# Designing an antibody Fv against an ArsR family regulator

The target is an ArsR family transcriptional regulator from Streptosporangiaceae.

Target sequence: MSPSSLHPEIHRLEEAGLLLATAVGRSRVLSIDQTHPVVKPLTEILDYLYGPGVIIAEEFGPVSEIELLLIFGSWAARHNGEPGPPPHDIDVLVVGSAKRADVYAAADRAQVRIGLPVNPVLASRRRWQEASDALIRQIKASPTIDLTPIEAGRKERDP

Starting Fv, numbered sequentially along each chain: VH: EVKLVESGGGLVKPGGSLKLSCAASGFSIDSYPMSWIRQTPEKRLEWVATIYGGNGNTYYPDSVKGRFTISKDNARNTLYLQMSSLRSGDTALYYCTRLANTPLDDDVWGQGTTVTVSS VL: DVLMTQTPLSLPVSLGDQASISCRSSQSINFGPYSYNLEWYLQKPGQSPKLLIYKVSNLYSGVPDRFSGSGSGTDFTLKISRVEAEDLGVYYCFQRNNTLFTFGSGTKLEIK

Modelled complex:
């Protein structure tokens, strides 16, 4: 994907009615026309292209033996519309049997790209399923963002 | 064993009110998002309400927003749906659900309780 | 709000046939790593709906591998490679994000 100048894209968005421009002193203040039917899909595109979730999914993608990859905590809460201060870090739950060194290396690469701390928590499948500790119960009760890699076409034997 | 049992359905006149209950066993309802989903006589499935654990945030489709309230009582481990200003279009089999959010979790549905809105 | 349109509404088959059910959303619902769940449910007579497929293509626990899901954007497909009697019933696609949940209209899989 080639980065492009935002200036031409801003003009296209104004002409399409997605952005509203208002003069405030010597500046133009841009806002989203929330009534426009494409605002929701456009927001999803921007999250896809530039969001920390894209980066985390990419950096954790090569890590073997991840069964679940979830963002939880304040980042996930803000993404789900819950009010609060902007998050200062991103908490990531890694469920499965991935090697600790690989998980932390992925988190470090993601942190460099995002510019915020990426804090991995590792849990076994059993710890997740039994939900015997307070952290796992809290995560299960709250909104999360599921970044688990989509596995292409793998066939498995029936049990 | 994880189990959900709905109750409180019945016949009610348009404009009336009804409160549905869902008794949960085998897990704490405070530990999972819980939902109500209904099935109309035409066999359409419609989401009705969700409540999250922890912060207790609730979500509704426009069709029931302002008329229905989902709530829970953690001490009784019971989910509720308070329905008001009922219309004939609200006639349905109402399911209490704990939808699976991950492949490692169970998808749990109750048997449903029937609400009929008729004059 | 997102509308989910299923085709066909009724799908008569013979046992052993392949079956294909289409689901189309009015808005894109599979969008990179932020794809919200596009799921498929089967409801047999007298039962509650049962989850078959989550996140477009992943089989839920205990679901036979003759079921498969695919698609992206607005177009999604459930396939059954060899229909067995236990597969008969009504199939629903289902989309969810954190604040909005929508079922398709249903497709009845039935014997010719």

Every structure and outcome here is a computed prediction, unconfirmed by experiment.

## Round 1

Do heavy Pro33Gly, Leu104Ile and Asp105Asn, with light Ser28Trp, raise binding?

Result: They don't; predicted binding falls sharply. The starting design remains the incumbent.

Heavy Leu104 lies against target Leu68, Arg125 and Trp128, while heavy Asp105 hydrogen-bonds to target Trp128 and pairs with Lys140. Neither replacement holds a steady contact, and asparagine lacks the charge for a salt bridge. Heavy Gly33 only grazes target Ala141, and the pose shifts. Light Trp28 reaches target Tyr48, apparently too little compensation.

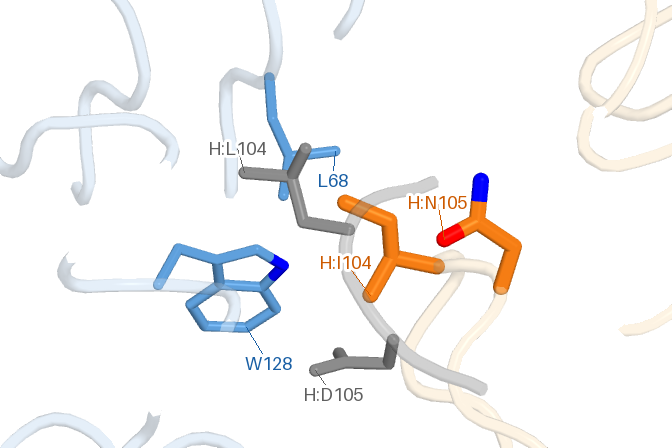
Heavy Leu104Ile and Asp105Asn near target Leu68 and Trp128, with the old binder overlaid on the new pose (old side chains gray, new orange, target blue). Throughout, dashed lines are the polar contacts of just the one model drawn; the text goes by what most predictions agree on, which may be fewer bonds.

## Round 2

Is a variant with heavy Asn101Gln and light Phe31Tyr and Pro33Tyr affinity-enhancing, affinity-reducing or neutral?

Result: Affinity-enhancing, by prediction. It becomes the incumbent.

Light Pro33 touches target Val54 and Ala57; tyrosine spreads across target Gly53, Val54, Ile145 and Leu147, a nonpolar patch suited to a broad ring. The longer heavy Gln101 hydrogen-bonds to the backbone of target Lys140, while light position 31 lets go of target Glu44. Either gain could explain the improvement.

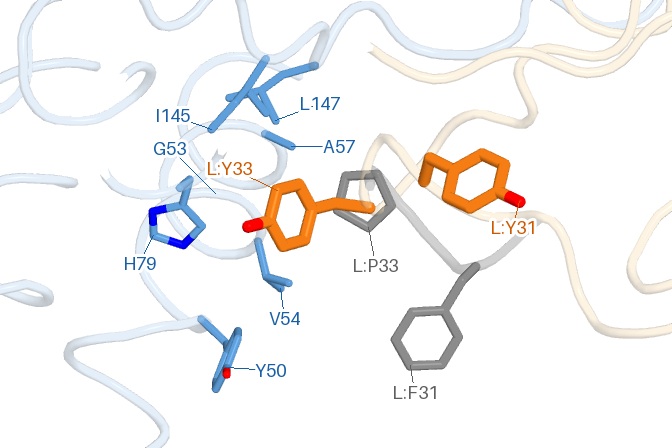
Light Pro33Tyr and Phe31Tyr with target Gly53, Val54, Ile145 and Leu147.

## Round 3

Are heavy Gly53Ser and light Tyr54His and Ser61Thr together favourable or unfavourable?

Result: Neither; they look neutral in the prediction. The incumbent stays.

Heavy Ser53 keeps glycine's backbone hydrogen bond to target Ala141, so a small side chain seems to fit. Light His54 gives up tyrosine's packing against target Arg154, but light Thr61 gains a hydrogen bond to that arginine, perhaps an even trade.

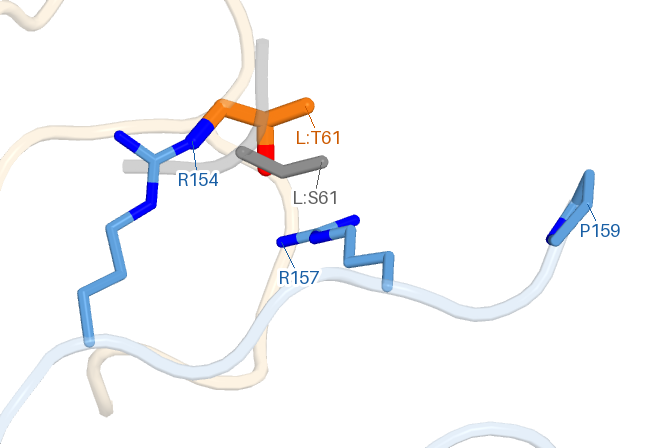
Light Ser61Thr with target Arg154, Arg157 and Pro159.

## Round 4

Is there any binding benefit from heavy Ser31Val and Tyr52Phe with light Tyr33Arg and Tyr54Phe?

Result: None. The set is a predicted liability and is dropped.

Light Arg33 leaves the nonpolar patch for a salt bridge with target Glu58, plausibly a poor exchange for aromatic packing. Light Phe54 also loses target Arg154. Heavy Phe52 preserves tyrosine's contacts, and heavy Val31 adds packing against target Arg137 and Lys140, so suspicion falls on the light chain.

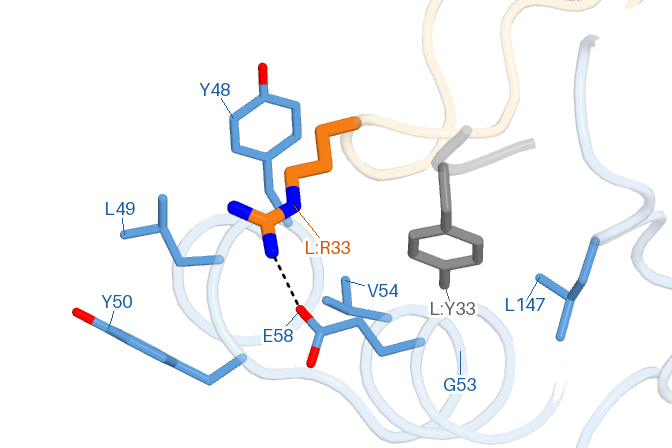
Light Tyr33Arg with target Gly53, Val54, Glu58 and Leu147.

## Round 5

What happens to binding if we introduce heavy Tyr59Phe with light Tyr33Phe and Ser57Thr?

Result: Predicted binding decreases, and the incumbent stands.

Light Phe33 merely brushes target Tyr48 and Val54, and light Asn98 loses its hold on target Asn80, Pro143 and Thr144. The other substituted positions make only marginal contact to begin with. Tyrosine's hydroxyl may help seat the ring at light 33, though the contacts do not show how.

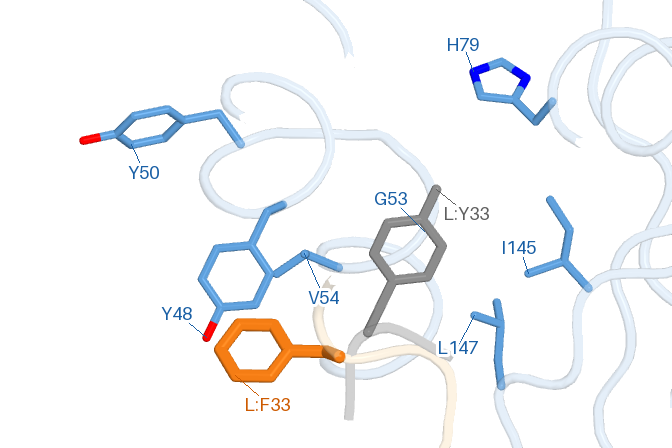
Light Tyr33Phe with target Tyr48, Val54, Ile145 and Leu147.

## Round 6

Do heavy Tyr32Met, Pro103Ala and Leu104Ile, with light Leu59Gly, weaken binding?

Result: Yes, the predicted loss is large. None is kept.

Heavy Ile104 retains target Leu68 and Trp128 but loses Arg125 and Gln129. Heavy Met32 still meets target Lys140, yet the pose moves, breaking heavy Gly53's bond to target Ala141. Isoleucine's branching near the backbone, or the loss of proline's rigidity, may reshape CDR-H3.

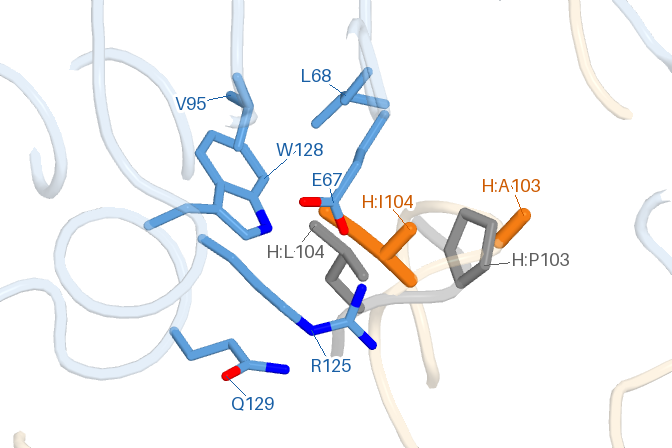
Heavy Leu104Ile and Pro103Ala with target Leu68, Arg125, Trp128 and Gln129.

## Round 7

Do heavy Tyr32Phe, Asn55Ser and Asp105Phe raise binding?

Result: They don't; computed binding is far weaker. The incumbent holds.

The variant cannot be placed reliably on the target, so its contacts are unknown. In the incumbent, heavy Tyr32 and Asp105 engage target Lys140, and heavy Asn55 bonds to target Glu82. Phenylalanine cannot reproduce aspartate's salt bridge or hydrogen bond, a possible cause.

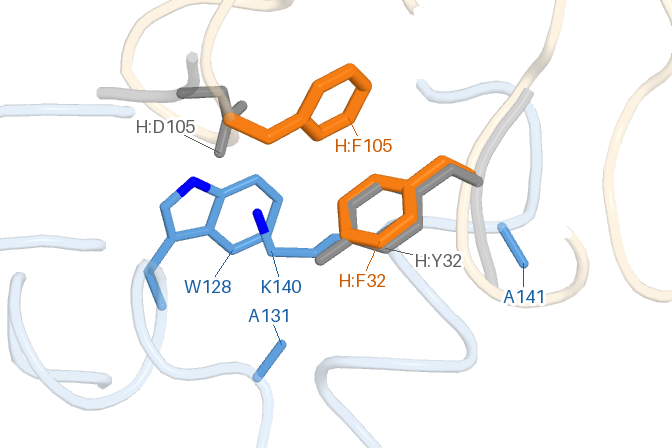
Heavy Asp105Phe and Tyr32Phe, overlaid on the earlier design's pose, near target Trp128 and Lys140.

## Round 8

How would you classify heavy Asp30Asn, Ser31Asp, Pro33Val and Gly54Ala: affinity-enhancing, affinity-reducing or neutral?

Result: Affinity-enhancing, as modelled. This is the new incumbent.

Heavy Asp31 trades serine's backbone bond to target Ala141 for a salt bridge with target Arg137. Heavy Val33 and Ala54 now nestle against that alanine, which their predecessors only skim, and Ala54 adds a backbone hydrogen bond to it. Heavy Asn30 remains peripheral. Charge pairing and snug nonpolar packing may both contribute.

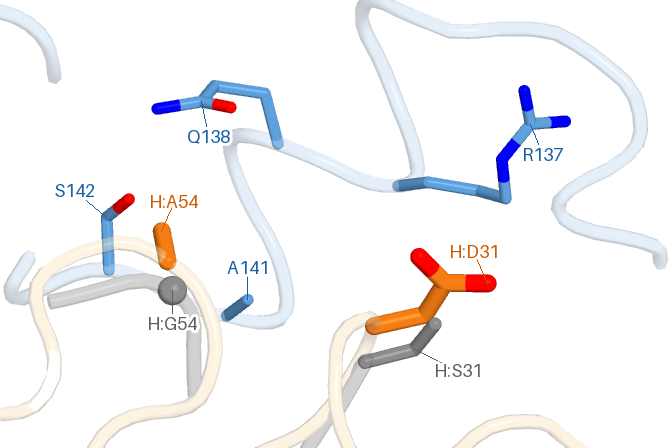
Heavy Ser31Asp and Gly54Ala with target Arg137 and Ala141.

## Round 9

Is heavy Ser28Thr with light Asn58Arg and Thr99Asn favourable or unfavourable?

Result: Neither; predicted binding is about level. The incumbent stays.

The amide-bearing light Asn99 gains hydrogen bonds to target Asn80, but neighbouring light Asn98 loses packing there and contact with target Pro143 and Thr144, possibly cancelling the gain. Light position 58 moves from target Glu151 to Ile150, and heavy 28 stays off the interface.

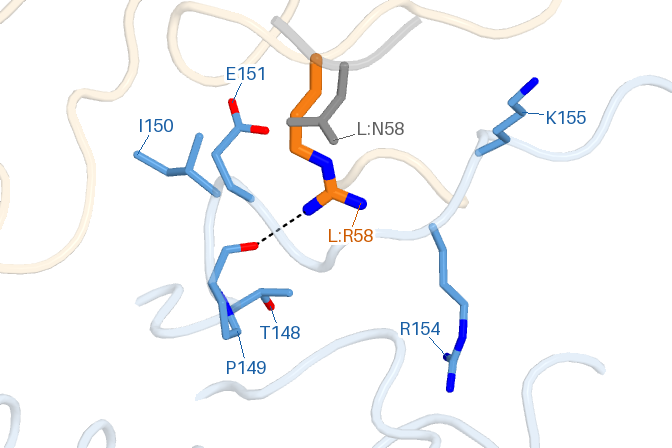
Light Asn58Arg with target Ile150 and Glu151.

## Round 10

Does any binding benefit come from heavy Tyr52His and Gly53Ile with light Ser35Ile?

Result: None. They are a large predicted liability and are discarded.

The smaller heavy His52 keeps target Pro143 but loses Ser142. Heavy Ile53 forfeits the backbone bond to target Ala141 that glycine and serine both make, suggesting little room for bulk. Light Ile35 also loses serine's contact with target Ile150.

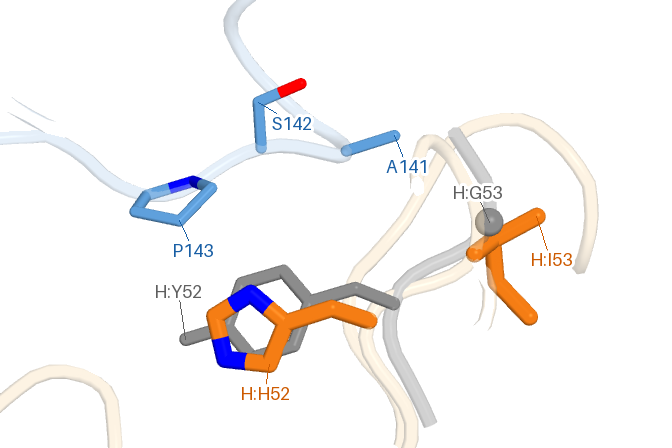
Heavy Tyr52His and Gly53Ile with target Ala141, Ser142 and Pro143.

## Round 11

Suppose we introduce heavy Asn57Arg with light Asn30Phe and Asn58Arg: what happens to binding?

Result: Predicted binding stays put, as does the incumbent.

Heavy Arg57 turns a hydrogen bond with target Glu82 into a salt bridge. Light Arg58 loses packing against target Glu151, and light Phe30 finds no stable partner. The new charge pair may barely repay the cost of shedding water.

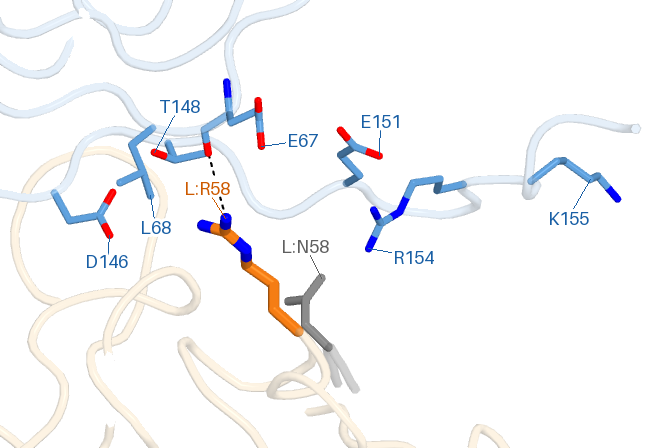
Light Asn58Arg with target Glu67, Thr148 and Glu151.

## Round 12

Do heavy Asn55Ser and Asn57Tyr, with light Asn30Phe and Ser35Asn, weaken binding?

Result: No, modelled binding looks unaffected. The incumbent is retained.

Heavy Ser55 still hydrogen-bonds to target Glu82, making it a less likely culprit in round 7. Heavy Tyr57 swaps its predecessor's hydrogen bond for packing against target Glu82 and Pro83. Light Phe30 settles on target Tyr48, while light Asn35 and Asn98 lose some grip. These changes seem to balance.

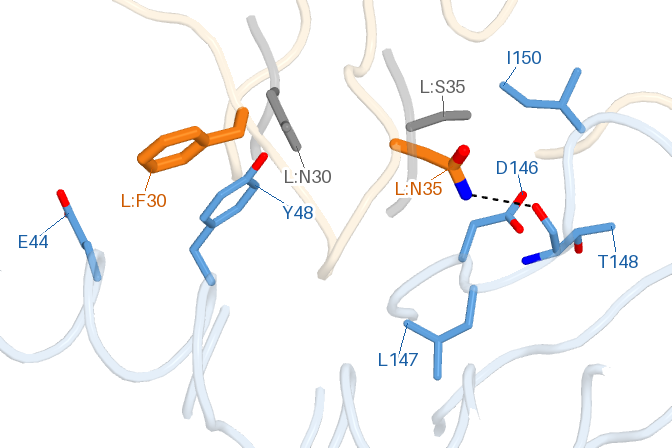
Light Ser35Asn and Asn30Phe with target Tyr48, Asp146 and Ile150.

## Round 13

Do heavy Ala54Ile, Thr102Val and Asp105Glu, with light Ser35Val, raise binding?

Result: They don't; they greatly lower predicted binding and are not carried forward.

Heavy Glu105 keeps the salt bridge to target Lys140, but both it and heavy Val102, which lacks threonine's hydroxyl, lose their hydrogen bonds to target Trp128. Heavy Ile54 loses the backbone bond to target Ala141, light Val35 leaves target Ile150, and the pose shifts. Preserving the charge apparently cannot offset these combined losses.

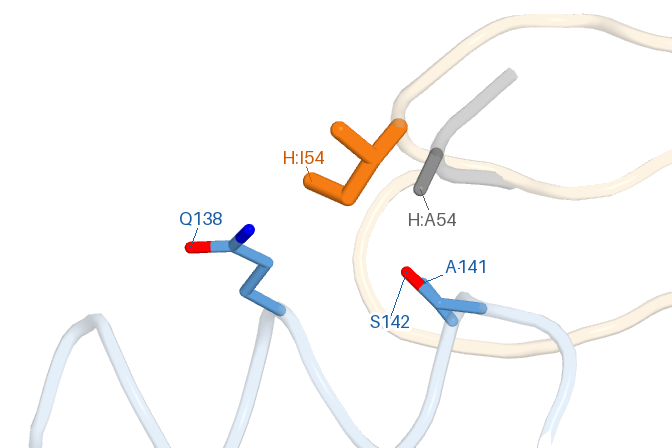
Heavy Ala54Ile with target Gln138, Ala141 and Ser142.

## Round 14

Is heavy Pro103Glu with light Asn30Phe and Ser35Asn affinity-enhancing, affinity-reducing or neutral?

Result: Neutral, by prediction. The incumbent remains.

Heavy Glu103 rests against target Leu68 and pairs with Arg154, so proline seems dispensable here. Light Asn35 bonds to the target backbone at Asp146 and Thr148, while light Phe30 has no lasting contact. Light Asn98 again loses target Pro143 and Thr144, which may offset the gains.

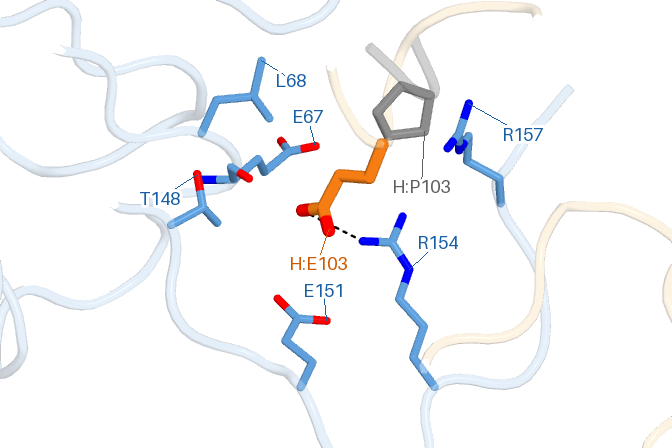
Heavy Pro103Glu with target Leu68 and Arg154.

## What this target wants

The best design combines the substitutions of rounds 2 and 8 and is predicted to bind better than the start, with a confidently modelled interface.

Final sequence: VH: EVKLVESGGGLVKPGGSLKLSCAASGFSINDYVMSWIRQTPEKRLEWVATIYGANGNTYYPDSVKGRFTISKDNARNTLYLQMSSLRSGDTALYYCTRLAQTPLDDDVWGQGTTVTVSS VL: DVLMTQTPLSLPVSLGDQASISCRSSQSINYGYYSYNLEWYLQKPGQSPKLLIYKVSNLYSGVPDRFSGSGSGTDFTLKISRVEAEDLGVYYCFQRNNTLFTFGSGTKLEIK

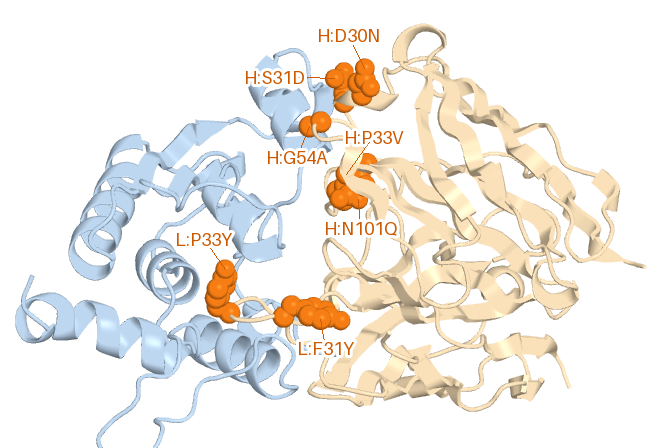
The final complex, with the target pale blue, the binder pale orange and side chains that differ from the start as orange spheres.

Because substitutions come in groups, single-position preferences are inferences. In CDR-H3, the predictions favour heavy Thr102, Leu104 and Asp105: a hydroxyl for target Trp128, a nonpolar side chain against Leu68 and Trp128, and a short acid reaching both Trp128 and Lys140.

Around target Ala141 they favour compact heavy Val33, Gly53 and Ala54, flanked by acidic heavy Asp31 for target Arg137 and aromatic heavy Tyr52 over target Ser142 and Pro143. On the light chain, they favour Tyr33 on the target's Val54, Ile145 and Leu147 patch. Heavy 55 and 57, facing target Glu82, appear more tolerant.

The predictions argue against combinations that put bulky branched residues at heavy 53 or 54, isoleucine at heavy 104, or valine or isoleucine at light 35, and those that replace heavy Asp105 or light Tyr33. Extra polar contacts around target Asn80 and Arg154 bring no clear predicted gain.